Student: What sequences do we start from?

Tutor: The target is a bacterial galactoside O-acetyltransferase: MICKLFWAVRAILYKFFFKKIEFPSYIGKPVFLHGINKIAIGRRVRIFPNVRLEVHGDDSSLTIEDNVAIGQNVHITSGGNLIIGESTTILANVFITNIDHNYTEIDRHILEQEMLIKNTQIGENCFIGIGAAIQAGTILGRQCVVGANSVVRGVFPDYCVIVGVPARIVKRFNFDTQQWEKII

Student: And the binder?

Tutor: It is a minibinder of 67 residues: DDSVEALLEAVQYEIQENLNDGGTVTVRFKDPNGKSYVVIFTFDDDDDDGDFDLVDVVIVVDDDDDD

Computed backbone of the complex, before any changes:
Amino acid sequence: MICKLFWAVRAILYKFFFKKIEFPSYIGKPVFLHGINKIAIGRRVRIFPNVRLEVHGDDSSLTIEDNVAIGQNVHITSGGNLIIGESTTILANVFITNIDHNYTEIDRHILEQEMLIKNTQIGENCFIGIGAAIQAGTILGRQCVVGANSVVRGVFPDYCVIVGVPARIVKRFNFDTQQWEKII
Amino acid sequence: DDSVEALLEAVQYEIQENLNDGGTVTVRFKDPNGKSYVVIFTFDDDDDDGDFDLVDVVIVVDDDDDD
Repeated sequence: MICKLFWAVRAILYKFFFKKIEFPSYIGKPVFLHGINKIAIGRRVRIFPNVRLEVHGDDSSLTIEDNVAIGQNVHITSGGNLIIGESTTILANVFITNIDHNYTEIDRHILEQEMLIKNTQIGENCFIGIGAAIQAGTILGRQCVVGANSVVRGVFPDYCVIVGVPARIVKRFNFDTQQWEKII
Repeated sequence: DDSVEALLEAVQYEIQENLNDGGTVTVRFKDPNGKSYVVIFTFDDDDDDGDFDLVDVVIVVDDDDDD
């Protein structure tokens, strides 16, 4: 309880530096913040310690919508407009980015090759398991569940369970039967 | 950034406890422009696990003079 009081006070003080913070919300002590005047945080957002939140570029943003929970040591980088949808839960050690890197020029140092921004969006009411990596260009629909330690890239429809390396849909909700059904 | 954590430690505030279980905590502070605020945090004793969570924040601007 006392830790959450300090995290709530931190969020109040951060409001003067972030683009927006709505309350009640709390923010555990982060490891690294960049571009914080481009980060918008909704109400009832719960951010645990040791996160890294980075926004790079003048027209870039990170939007964390209402009732989002972010576990410890989560790392989110945006070089475009990245939205974490309302009521999504992100467990510890998750990595989310919309930044990729060109590697296709052989014999040229990769860090000298062009950075690529690929739209990444996380829908509402998603659950992202511990240690998952959400790669650039990933779009998750409403209520997607990402399995622990999955490596995810691609566009996924609403109501999917997504697991593996590379991650694939293993269940979908069937509205005709009102059941979650396995995918072969 | 260490400067934000130093600010947190240097912010002058006082804590006034409420008598209610899972009750309120009041913090007074000043923003960088010298404006005073009273912030009331409400914690709930949710789910009987003894892990209180933050359920409300009320920010009251204390515009008594220019302090």

Student: Which part of the target is the site?

Tutor: It lies near the N-terminus, along a largely hydrophobic helical stretch from L5 to F17 and the loops nearby. The starting binder has no reliably predicted placement on the target. All structures here are predictions, and every verdict on binding is computed from their interfaces, not measured.

Student: The first round makes three replacements in the binder, Y13F, V27I and Y37W. What happens?

Tutor: Computed binding stays about level with the start. Position 13 in the helix loses a hydroxyl, 27 in the first strand gains a carbon, and 37 in the second strand takes a larger ring. The placement remains uncertain, and the starting design is kept.

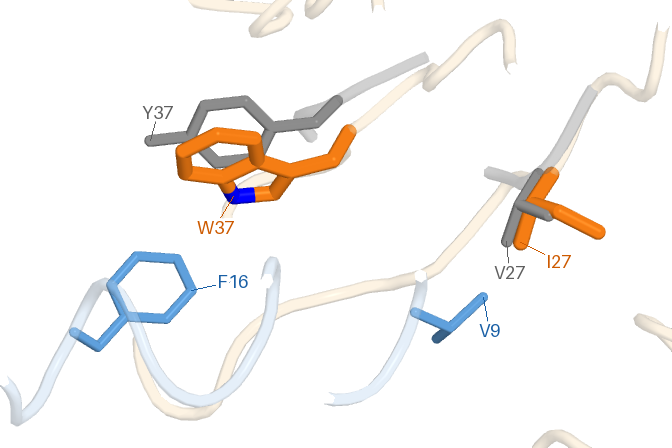
Binder replacements Y37W and V27I with target V9 and F16, showing old side chains in gray, new ones in orange and target residues in blue. Each close-up shows one of several predicted models, with close polar atoms joined by dashes; the text counts only contacts that most of the models share.

Student: What about P32K, in the loop after the first strand?

Tutor: It ranks about the same. A rigid proline gives way to a flexible, positively charged lysine, but neither version has a dependable pose from which to read contacts. P32 stays.

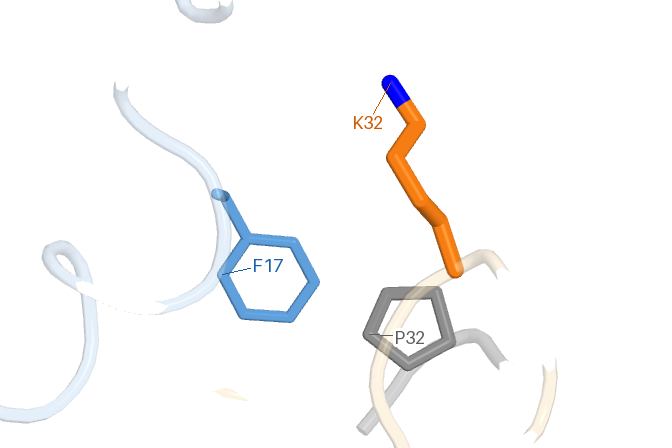
Binder P32K with target F17, the old binder overlaid on the new pose.

Student: And E5Q, early in the helix?

Tutor: Predicted binding is essentially unchanged. Glutamine keeps the length of glutamate and drops its charge, which does not settle the binder onto the target. We keep E5.

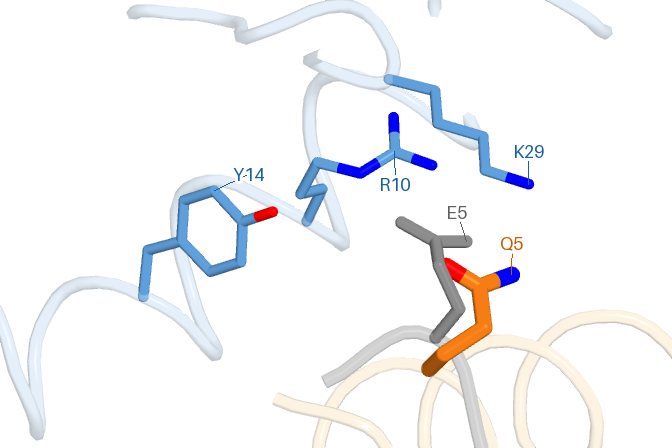
Binder E5Q with target R10, Y14 and K29.

Student: How does F29Y do, in the first strand?

Tutor: It ranks worse than the start and is dropped. Tyrosine adds a polar hydroxyl to the ring, but with both placements uncertain, no contact explains the decline.

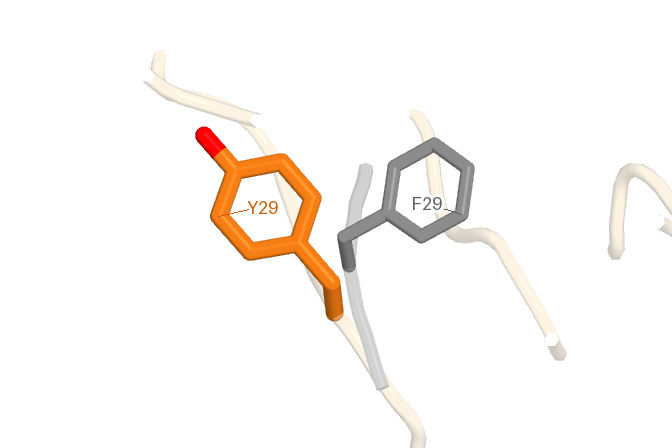
Binder F29Y, with the old binder overlaid on the new pose.

Student: What does I15W do in the helix?

Tutor: Computed binding hardly moves. Tryptophan offers much more hydrophobic surface than isoleucine, yet the binder still finds no definite position, so I15 remains.

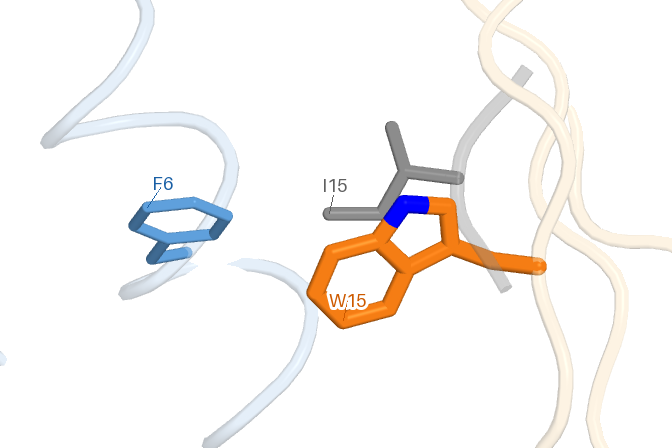
Binder I15W with target F6, the old binder overlaid on the new pose.

Student: Suppose V27I is made alone?

Tutor: The rank is much the same. This conservative enlargement of a strand residue leaves the pose unresolved, just as it did in company, and is not kept.

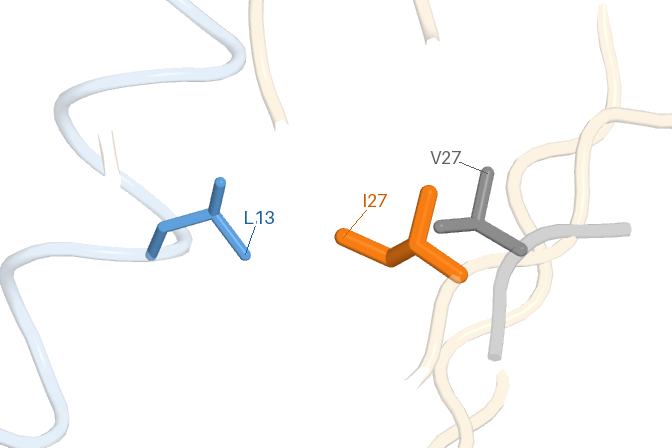
Binder V27I with target L13, the old binder overlaid on the new pose.

Student: What comes of L8F, F52Q and V57I together?

Tutor: The result is about as good a predicted binder as the start. The helix gains an aromatic ring, a loop trades one for a polar amide, and the third strand gets slightly bulkier. No trustworthy interface appears, and all three are set aside.

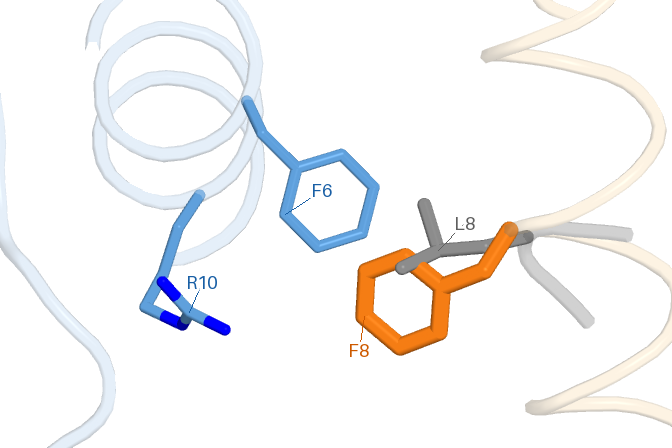
Binder L8F with target F6 and R10, the old binder overlaid on the new pose.

Student: And F29L?

Tutor: Computed binding goes up, and this becomes the best design so far. There is now a credible pose, with binder L29 resting against I12 and L13 of the target helix. Since phenylalanine and tyrosine both left the placement uncertain, a reasonable inference is that the smaller, branched leucine fits this hydrophobic spot more easily than a flat ring.

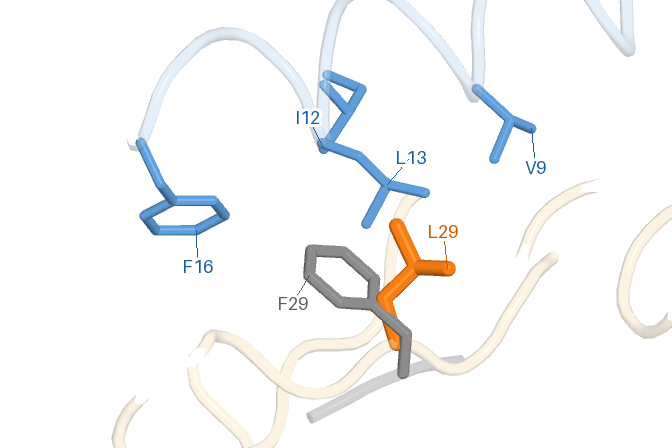
Binder F29L with target V9, I12, L13 and F16.

Student: With L29 in place, how do I15K, F43M and V55W fare?

Tutor: They make a poorer predicted binder than the best design so far. Before the change, binder I15 lies against target L5, binder F43 meets target M1, K4 and L5, and binder V55 just grazes target P24. Afterward the pose is no longer reliable. A charge beside a leucine, a lost ring or the bulk of tryptophan could each be responsible, and this round cannot separate them. None is kept.

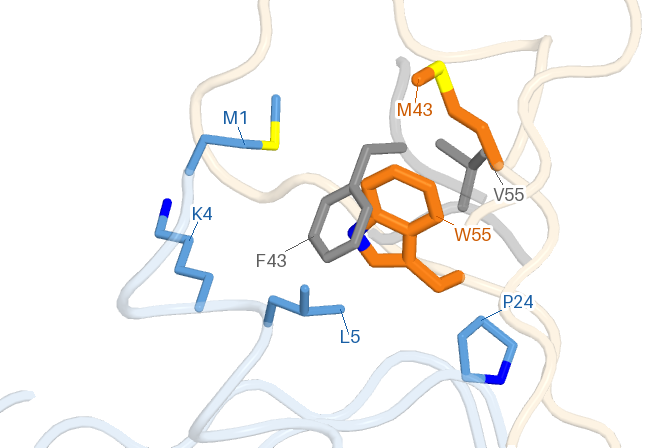
Binder F43M and V55W with target M1, K4, L5 and P24.

Student: What does P32K do on the L29 design?

Tutor: Here it ranks worse, and proline stays. Binder P32 sits against target F16 and F17, a natural pairing of its nonpolar ring with aromatic faces. With lysine the placement becomes uncertain. Losing that packing may matter in this version of the binder, though there are no new contacts to check the idea against.

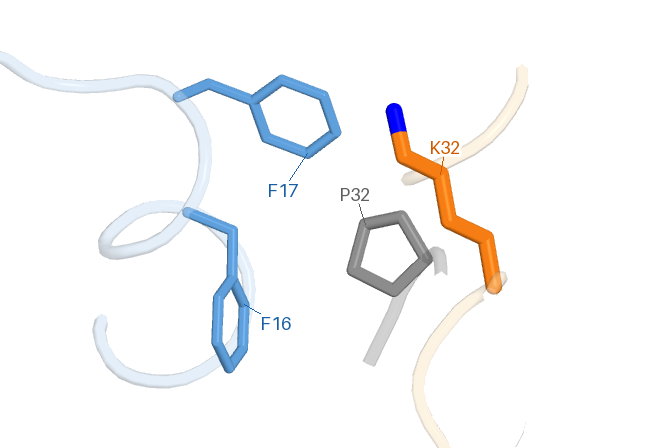
Binder P32K with target F16 and F17.

Student: And Y37E, in the second strand?

Tutor: Computed binding goes down. Binder Y37 lies against target F16, and with glutamate there the model loses its clear pose. A charged carboxylate is probably a poor substitute for an aromatic ring next to phenylalanine. We keep Y37.

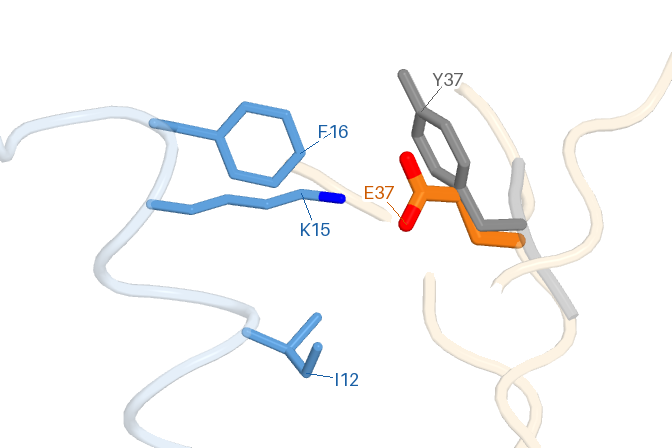
Binder Y37E with target I12, K15 and F16.

Student: How about P32S?

Tutor: It ranks far better and is carried forward with L29. Serine only brushes target F16 and F17, where proline packed against them, so its own contacts do not explain the gain. The whole binder shifts. Its L29 and V39 now reach target F16, and its F41 reaches target L13. Meanwhile binder L8 leaves target L13, and binder I15 and V25 leave target L5.

Student: Why would one loop residue move so much?

Tutor: Perhaps a small, less constrained residue lets the strands settle closer to the target helix. Flexibility alone cannot be the reason, since lysine also removed the proline and did not help.

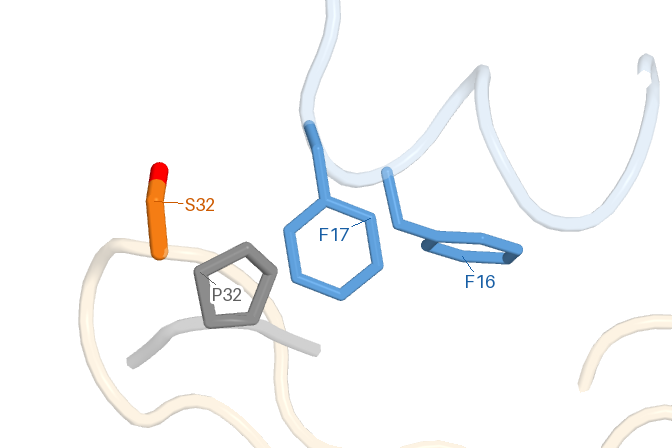
Binder P32S with target F16 and F17, the old binder overlaid on the new pose.

Student: What follows from combining L8V, Q12E and S32K?

Tutor: Computed binding goes up sharply against the S32 design, and all three are kept. In the binder helix, L8 met target F6, V9 and R10, whereas V8 meets R10, L13 and Y14. Binder E12 keeps the packing that glutamine had on target F6, and its negative charge adds a salt bridge to target R10. In the loop, serine's glancing touch gives way to K32, which lies against target F17, forms a main-chain hydrogen bond with F16 and also hydrogen bonds to the backbone of F18.

Student: Does anything else change?

Tutor: Binder L7 gains target F17, V11 gains target L13, and E9 forms a salt bridge with target K29. Binder V4 loses its packing on target L13, E5 on target K29, and F43 on target V9. No single replacement can take the credit. Lysine at 32 was neutral in one round and unfavorable in another, so its predicted value may depend on the rest of the binder.

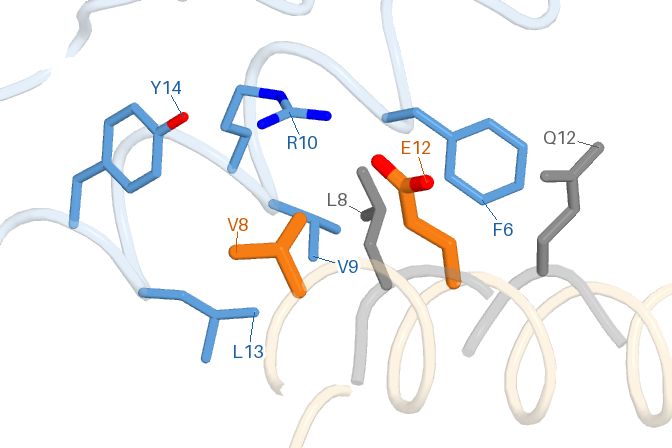
Binder L8V and Q12E with target F6, V9, R10, L13 and Y14.

Student: What about D1S, at the binder's N-terminus?

Tutor: It ranks about level with the best design so far. Aspartate only skims target L33, and serine has no consistent contact, so this loose end seems to contribute little. D1 stays.

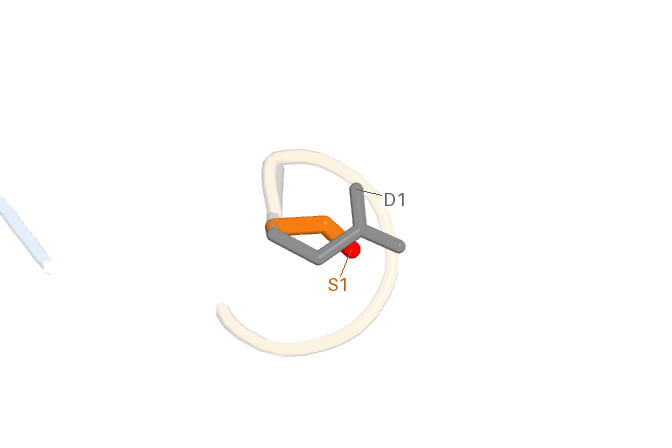
Binder replacement D1S at the start of the chain.

Student: And V39K, in the second strand?

Tutor: That gives a far poorer predicted binder and is discarded. Binder V39 nestles against target F16, and with lysine no dependable pose remains. The likely cause is that a long, charged side chain cannot take the place of a compact hydrophobic one in this sheltered spot.

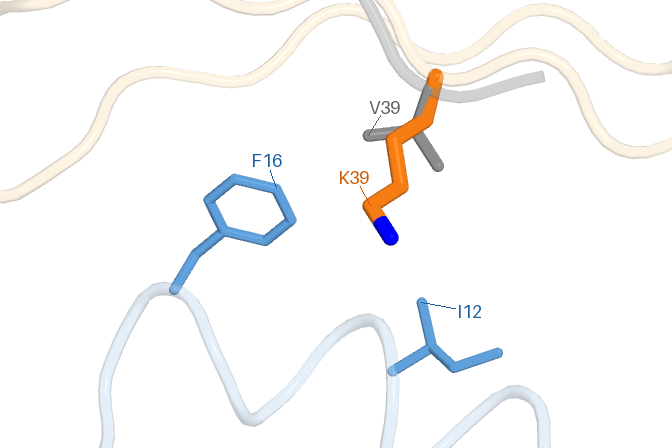
Binder V39K with target I12 and F16.

Student: Which design comes out best overall?

Tutor: The one with L8V, Q12E, F29L and K32 in place of the original proline. It ranks far better than the start and has a confidently predicted interface. Its sequence is: DDSVEALVEAVEYEIQENLNDGGTVTVRLKDKNGKSYVVIFTFDDDDDDGDFDLVDVVIVVDDDDDD

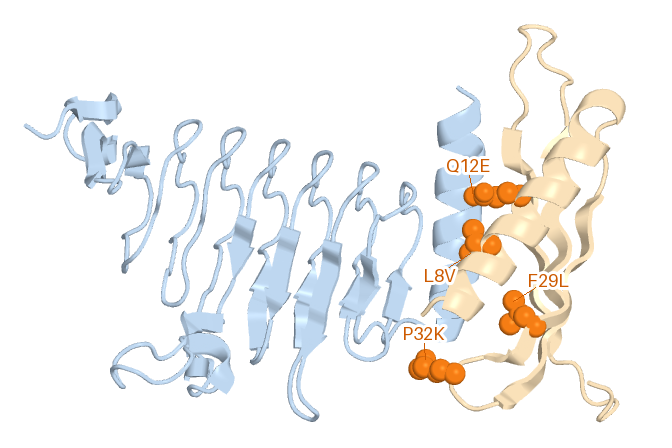
The whole final complex, with the target in pale blue, the binder in pale orange and side chains that differ from the start as orange spheres.

Student: So what does this target want from a binder?

Tutor: The predictions favor a hydrophobic cover over its helix. Target F16 is central, surrounded by binder L29, Y37, V39 and I59, with D31 alongside. That calls for leucine in preference to an aromatic ring at 29, a ring such as tyrosine at 37 and a compact nonpolar residue at 39. Binder F41 covers target V9, I12 and L13, with V57 also on I12. From the binder helix, the aliphatic V4, L7, V8, V11 and I15 spread across target F6, V9, L13, Y14 and F17, although most of these positions were never tested alone.

Student: Where do charges belong, and what should be avoided?

Tutor: The best model puts acidic residues opposite the target's basic ones: binder E5 and E12 with target R10, and binder E9 with target K29. E5 also hydrogen bonds to target Y14. At 32, the predictions favor serine over proline, and lysine, bonded to the target backbone, only in company with V8 and E12. They argue against tyrosine at 29, and against glutamate at 37 or lysine at 39, where a charge displaces the packing on target F16.